# Minibinder mutations against nucleoside diphosphate kinase

The target is nucleoside diphosphate kinase: MAANKERTFIMVKPDGVQRGLVGKIIERFEQKGFKLVALKFTWASKELLEKHYADLSARPFFPGLVNYMNSGPVVPMVWEGLNVVKTGRQMLGATNPADSLPGTIRGDFCIQVGRNIIHGSDAVESAEKEIALWFNEKELVTWTPAAKDWIYE

Starting minibinder: QRRMSDSEVMRYLNETEMEIVDYLLSDRRSLKRKIADYEAGEAPGATEEDYEEAKRRLVEVEREYRAYMEEMRRRVEAQ

Computed backbone of the complex, before any changes:
């Protein structure tokens, strides 16, 4: 498959939405040169979240984790580009904001563990699963940015 | 030989593991606030049964948090 067609799943979590950071986060990915493929504003159902966390279904915290992520609206997104999974993780910063460098999303916008505002896929395989779970195929937009040849050779 | 602190362990967690930690800490904080509000007389509509249940749930959440962090510590220290 073409290397610059790699996709990642990025989701603004309920705390990021409540803080009004959706636009700032979108801006970071656009400024980097990644292509937006899908985006929606949704209050995720418990059924969807149970599938998202399915590997944890036997854990004692599972019902509470599902309820926590169901506590407010989220903004799932799909971004496309060269090495977008790894680069996206680097752009988010460390999962603990205290270890996130200035210039990263968490480093610039977060202070405390438990309020790290955003989720990004850990690997290409998990990105593919998350994208397929959160979006129907027809919600993924096929388009070519006019600036493509200024971002890629 | 020194055991890693919770903060040190958290540096090595992936996104899903950190979401679990985020939930557990949020639940703990919410329960502590509920208990404190009741004890201060700042919880109109809360019953004594609500208060006792919040205290029981806090014990359970503290245990879950400690168990999860110890599991993560063992995984991280074994690498």
């Amino acid at each position: 498959m073409a290397a610059n067609k790699e996709r990642t799943f990025i989701m603004v979590k309920p705390d990021g939405v409540q803080r009004g950071l959706v636009g700032k986060i979108i801006e970071r990915f656009e400024q980097k040169g990644f292509k937006l493929v899908a985006l929606k504003f949704t209050w995720a159902s418990k059924e969807l979240l149970e599938k998202h966390y399915a590997d944890l279904s036997a854990r004692p915290f599972f019902p509470g984790l599902v309820n926590y992520m169901n506590s407010g609206p989220v903004v799932p997104m799909v971004w496309e580009g060269l090495n977008v999974v790894k680069t996206g993780r680097q752009m988010l910063g460390a999962t603990n904001p205290a270890d996130s460098l200035p210039g990263t999303i968490r480093g610039d916008f977060c202070i405390q563990v438990g309020r790290n505002i955003i989720h990004g896929s850990d690997a290409v395989e998990s990105a593919e699963k998350e994208i397929a779970l959160w979006f129907n195929e027809k919600e993924l937009v096929t388009w070519t940015p006019a600036a493509k040849d200024w971002i890629y050779e | 030989q020194r055991r890693m602190s919770d903060s040190e362990v958290m540096r090595y967690l992936n996104e899903t593991e950190m979401e679990i930690v985020d939930y557990l800490l949020s639940d703990r904080r919410s329960l502590k606030r509920k208990i404190a509000d009741y004890e201060a007389g700042e919880a109109p509509g809360a019953t004594e049964e609500d208060y006792e249940e919040a205290k029981r749930r806090l014990v359970e959440v503290e245990r879950e948090y400690r168990a999860y962090m110890e599991e993560m510590r063992r995984r991280v220290e074994a690498q």

All structures and binding outcomes here are computed predictions, untested by experiment.

## Glu15Tyr

Binder Glu15, in helix 2, forms a salt bridge with target Arg106, touches Thr95 and Asp122, and hydrogen-bonds to the Gly120 backbone. What is the predicted verdict on Glu15Tyr?

Result: Detrimental compared with the start, which remains the running best. The mutant cannot be placed reliably on the target, perhaps because the ring is too bulky for this site.

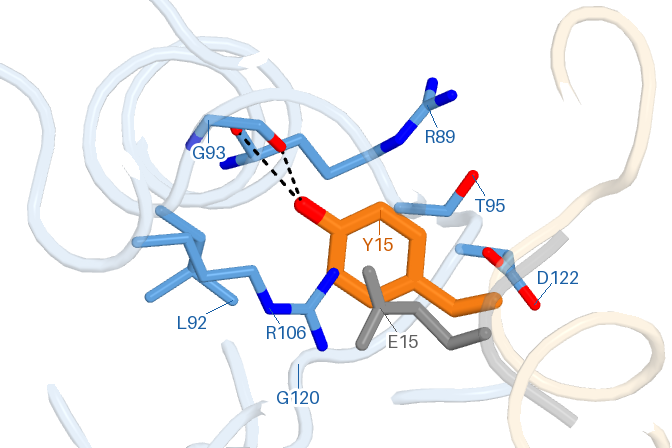
Glu15Tyr, with the old side chain gray, the new one orange, and target residues including Thr95, Arg106 and Asp122 blue. The close-ups each come from a single predicted structure, whose polar contacts are dashed; only those that persist from model to model count as bonds in the text.

## Leu13Arg

Binder Leu13, in a loop, hydrogen-bonds through its backbone to target Thr95. Should Leu13Arg be considered a gain-of-binding mutant?

Result: No, it is predicted to lose binding. Arg13 also bonds to Thr95, but despite new contacts elsewhere, binder Met18 and Leu25 leave target Val113, and binder Asp22 loses its salt bridge to target Lys13. These indirect losses may explain the decline.

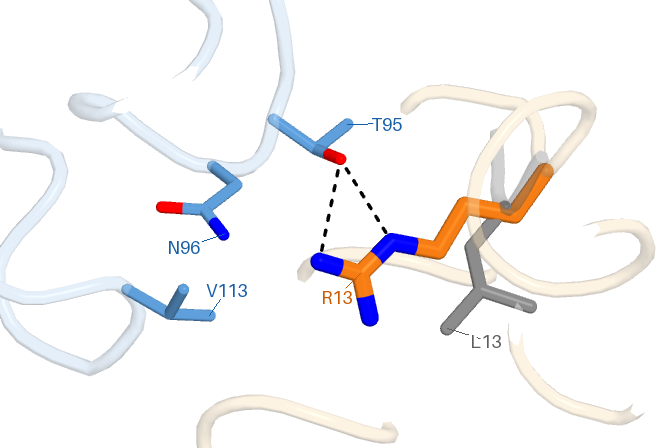
Leu13Arg beside target Thr95, Asn96 and Val113.

## Val21Trp

Binder Val21, in helix 2, only grazes target Val113. Is the Val21Trp mutant a stronger binder?

Result: No, it is predicted to be weaker. No dependable bound arrangement emerges, suggesting that a large, rigid ring does not fit here.

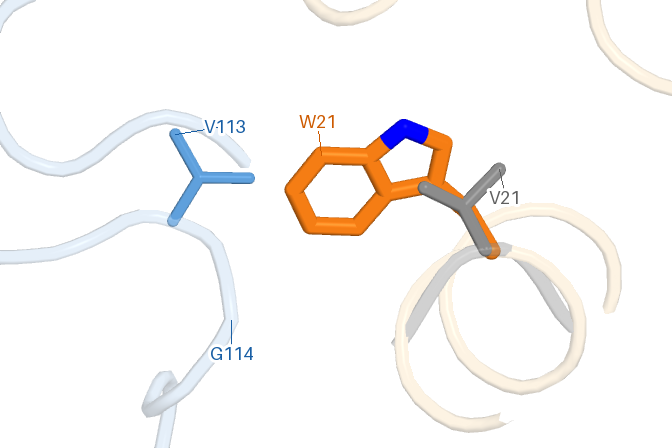
Val21Trp near target Val113 and Gly114.

## Arg11Tyr

Binder Arg11, in helix 1, rests against target Asp99 and forms a salt bridge with it. How does Arg11Tyr affect the bound state?

Result: The modelled bound state is about as stable, and Arg11 stays. Tyrosine still lies against Asp99, so the charge pairing seems dispensable.

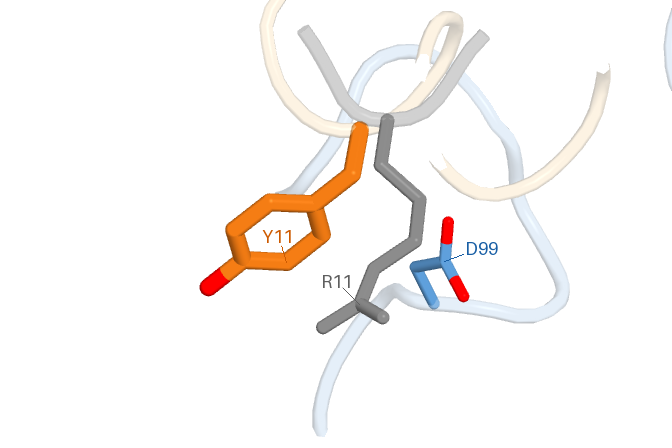
Arg11Tyr beside target Asp99.

## Ile20Val

Binder Ile20, in helix 2, contacts the target's hydrophobic Leu56 and Phe61. What is the predicted verdict on Ile20Val?

Result: Beneficial, and this mutant becomes the running best. Valine keeps the Phe61 contact and gives up Leu56. The smaller side chain may let the helix settle more comfortably, though the contacts alone do not explain the gain.

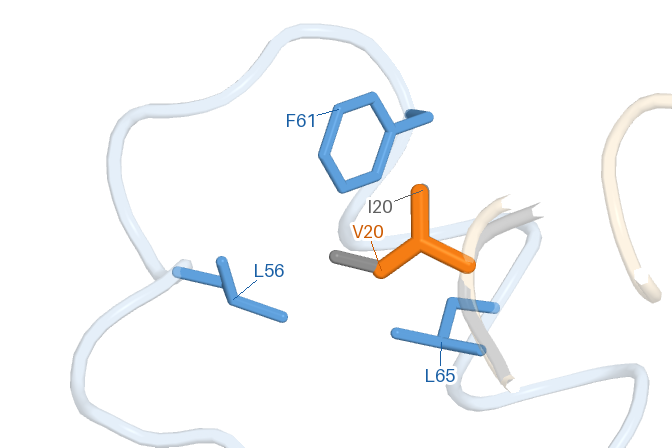
Ile20Val among target Leu56, Phe61 and Leu65.

## Glu19Phe

Binder Glu19, in helix 2, hydrogen-bonds to target Tyr53 and His119. Does Glu19Phe count as a gain-of-binding mutation?

Result: No, predicted binding falls below the running best. The ring touches target Lys13, Tyr53, Leu65, Tyr68 and Met69, but the hydrogen bonds vanish, as does the salt bridge from binder Asp22 to target Lys13. Extra packing apparently cannot replace these polar interactions.

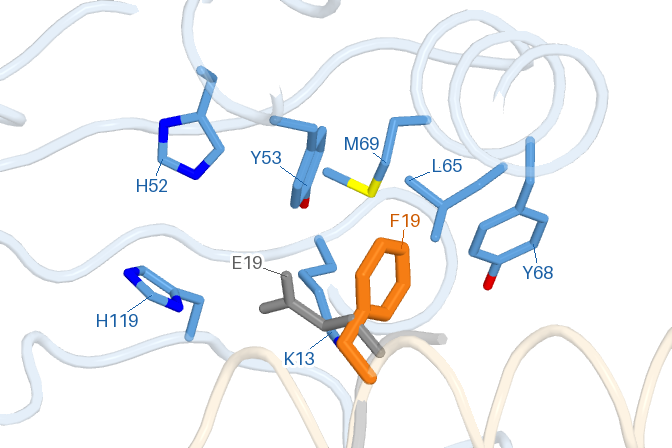
Glu19Phe with target residues including Lys13, Tyr53 and His119.

## Asp27Glu

Binder Asp27, in helix 2, makes no lasting contact with the target. Is the Asp27Glu mutant a stronger binder?

Result: Yes, it is predicted to be stronger, and Glu27 joins Val20 in the running best. Glutamate also lacks a steady target partner, so contacts offer no explanation. Its greater tendency to form helices may help.

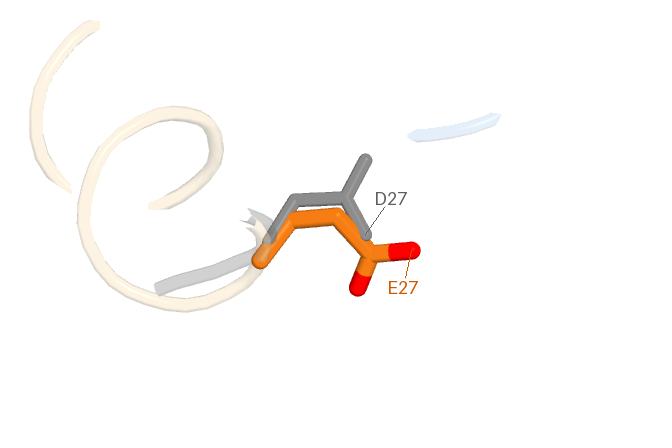
Asp27Glu, with no target residue close enough to draw.

## Glu15Gly

Binder Glu15 engages target Thr95, Arg106 and Gly120, and lies against the similarly charged Asp122. How would you characterise the impact of Glu15Gly on the bound state?

Result: The modelled bound state is destabilised. Glycine keeps only a backbone hydrogen bond to target Asp122. Removing the side chain probably costs packing and loosens the start of helix 2.

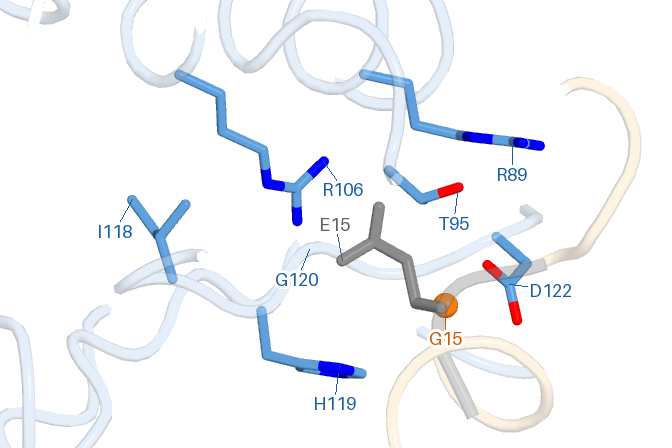
Glu15Gly with target residues including Thr95, Arg106, Gly120 and Asp122.

## Val21Met

Binder Val21 sits just within reach of target Val113. What is the predicted verdict on Val21Met?

Result: Neutral, so Val21 stays. Methionine finds no consistent partner, although binder Asp22 now touches target Tyr68. A flexible chain can probably move aside where tryptophan cannot.

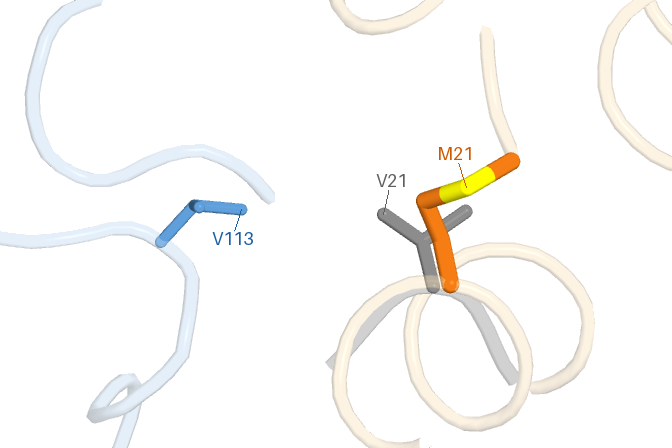
Val21Met near target Val113.

## Asp22His

Binder Asp22, in helix 2, forms a salt bridge with target Lys13 and lies against Gly114. Should Asp22His be considered a gain-of-binding mutant?

Result: No, it is expected to lose binding. Histidine retains the Gly114 contact but not the salt bridge, suggesting that the target's lysine needs a negative partner.

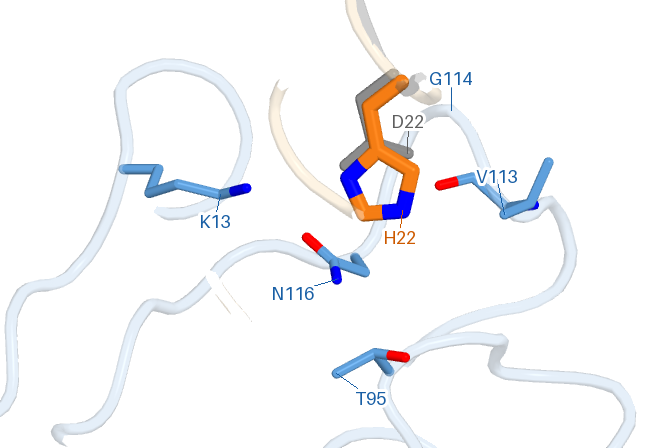
Asp22His with target residues including Lys13 and Gly114.

## Met10Thr

Binder Met10, in helix 1, leans on target Val113. Is the Met10Thr mutant a stronger binder?

Result: No, it is predicted to bind about as well, and Met10 stays. Threonine instead hydrogen-bonds to target Asn96, which may offset the lost hydrophobic contact.

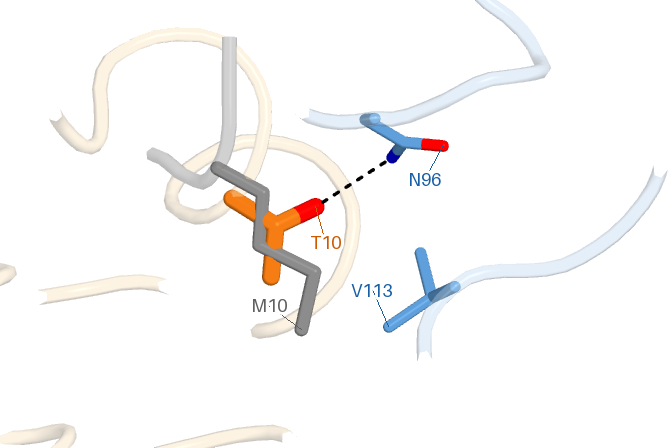
Met10Thr near target Asn96 and Val113.

## Tyr68Asp

The binder's own Tyr68, in helix 3, rests against target Phe61. What does Tyr68Asp do to the bound state?

Result: The modelled bound state is greatly destabilised. Aspartate still touches Phe61 and gains a salt bridge to target Arg59, while binder Thr16 and Ser26 lose contacts. A small, charged group is probably a poor cover for the hydrophobic ring.

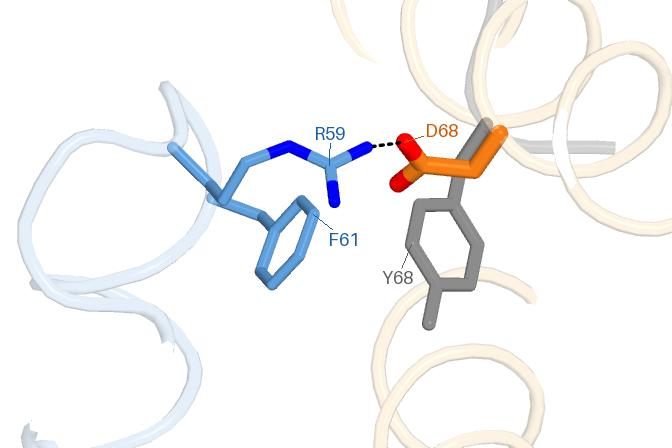
Tyr68Asp beside target Arg59 and Phe61.

## Ser26Tyr

Binder Ser26, in helix 2, touches target Tyr68. What is the predicted verdict on Ser26Tyr?

Result: Neutral, so Ser26 stays. The larger side chain meets the same target residue and no other, suggesting room for bulk but little reward.

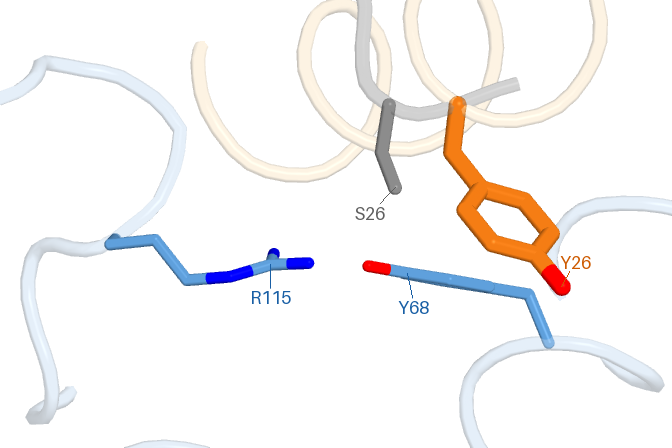
Ser26Tyr near target Tyr68 and Arg115.

## Glu15Pro

Binder Glu15 begins helix 2, contacting target Thr95, Arg106, Gly120 and Asp122. Does Glu15Pro count as a gain-of-binding mutation?

Result: No, its predicted effect is neutral, and Glu15 stays. Proline nestles against target Arg89 and Asp122, and binder Asp22 gains a hydrogen bond to target Asn116. The Arg106 salt bridge thus appears replaceable, perhaps because proline suits a helix start and offers compact packing that glycine and tyrosine cannot.

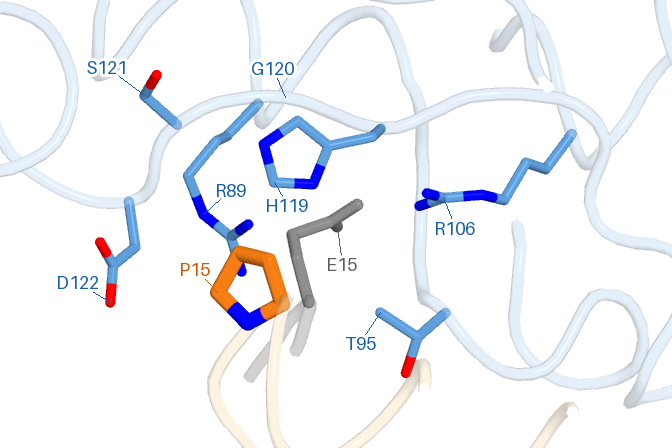
Glu15Pro with target residues including Arg89, Arg106 and Asp122.

## Glu64Met

Binder Glu64, in helix 3, touches target Pro60. Is the Glu64Met mutant a stronger binder?

Result: Yes, it is computed to be stronger, and Met64 enters the running best. Methionine reaches both Pro60 and Phe61 on the target. This nonpolar patch probably suits it better than a charged glutamate.

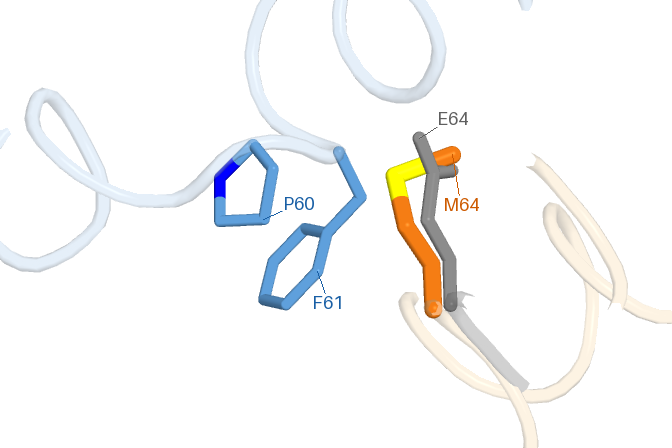
Glu64Met beside target Pro60 and Phe61.

## Asp22Glu

Binder Asp22 pairs with target Lys13 and hydrogen-bonds to the Gly114 backbone. How does Asp22Glu affect the bound state?

Result: Its predicted stability is essentially unaltered, and Asp22 stays. Glutamate loses the hydrogen bond but keeps the salt bridge and touches target Tyr68 and Gly114. Set beside histidine, this suggests that charge matters more than length.

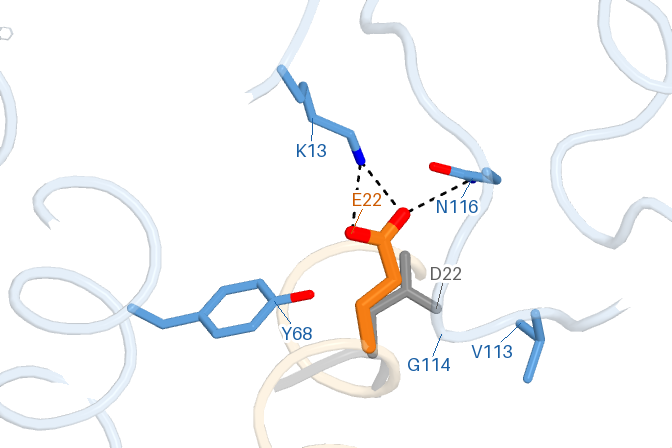
Asp22Glu with target residues including Lys13, Tyr68 and Gly114.

## Tyr68Asp

Binder Tyr68 now shares target Phe61 with binder Met64. What is the predicted verdict on Tyr68Asp in this setting?

Result: Strongly detrimental again. Aspartate pairs with target Arg59 and touches Phe61, while binder Leu24 gains contact with Phe61 and binder Met10 leaves target Val113. Met64 apparently cannot compensate for the missing aromatic ring.

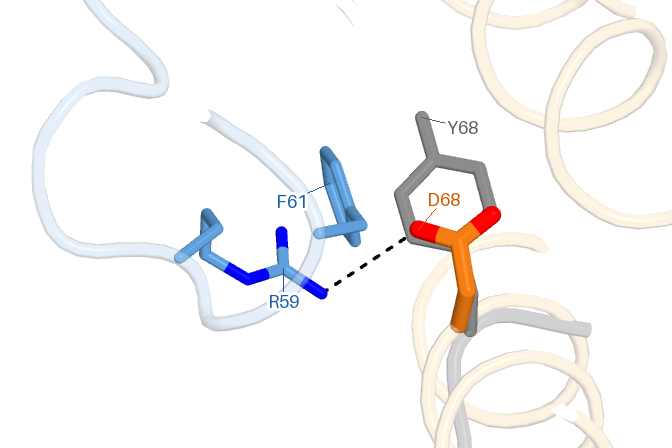
Tyr68Asp with target Arg59 and Phe61.

## What this target wants from a binder

The overall best design carries Ile20Val, Asp27Glu and Glu64Met, and its confidently predicted interface ranks far above the start: QRRMSDSEVMRYLNETEMEVVDYLLSERRSLKRKIADYEAGEAPGATEEDYEEAKRRLVEVERMYRAYMEEMRRRVEAQ

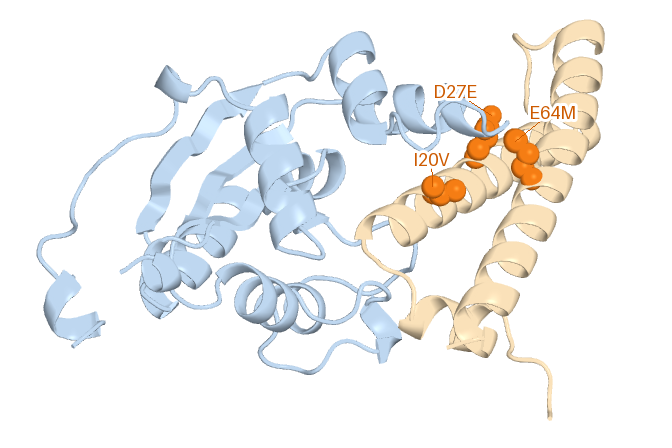
The final complex, with the target pale blue, the binder pale orange and side chains that differ from the start as orange spheres.

The predictions favor acidic side chains along binder helix 2: Glu19 to hydrogen-bond with target Tyr53 and His119, and aspartate or glutamate at position 22 to pair with target Lys13. Binder position 15 accepts glutamate or proline, and glutamate is preferred to aspartate at 27, outside the contact surface.

Around target Phe61, they favor hydrophobic cover from binder Val20, Met64 and Tyr68, accompanied by the unvaried Tyr23. Binder positions 10, 11 and 26 tolerate the substitutions tried.

The predictions argue against aromatic bulk at binder positions 15, 19 and 21, glycine at 15, arginine at 13 and histidine at 22. The costliest change is replacing binder Tyr68 with aspartate, even though it adds a salt bridge.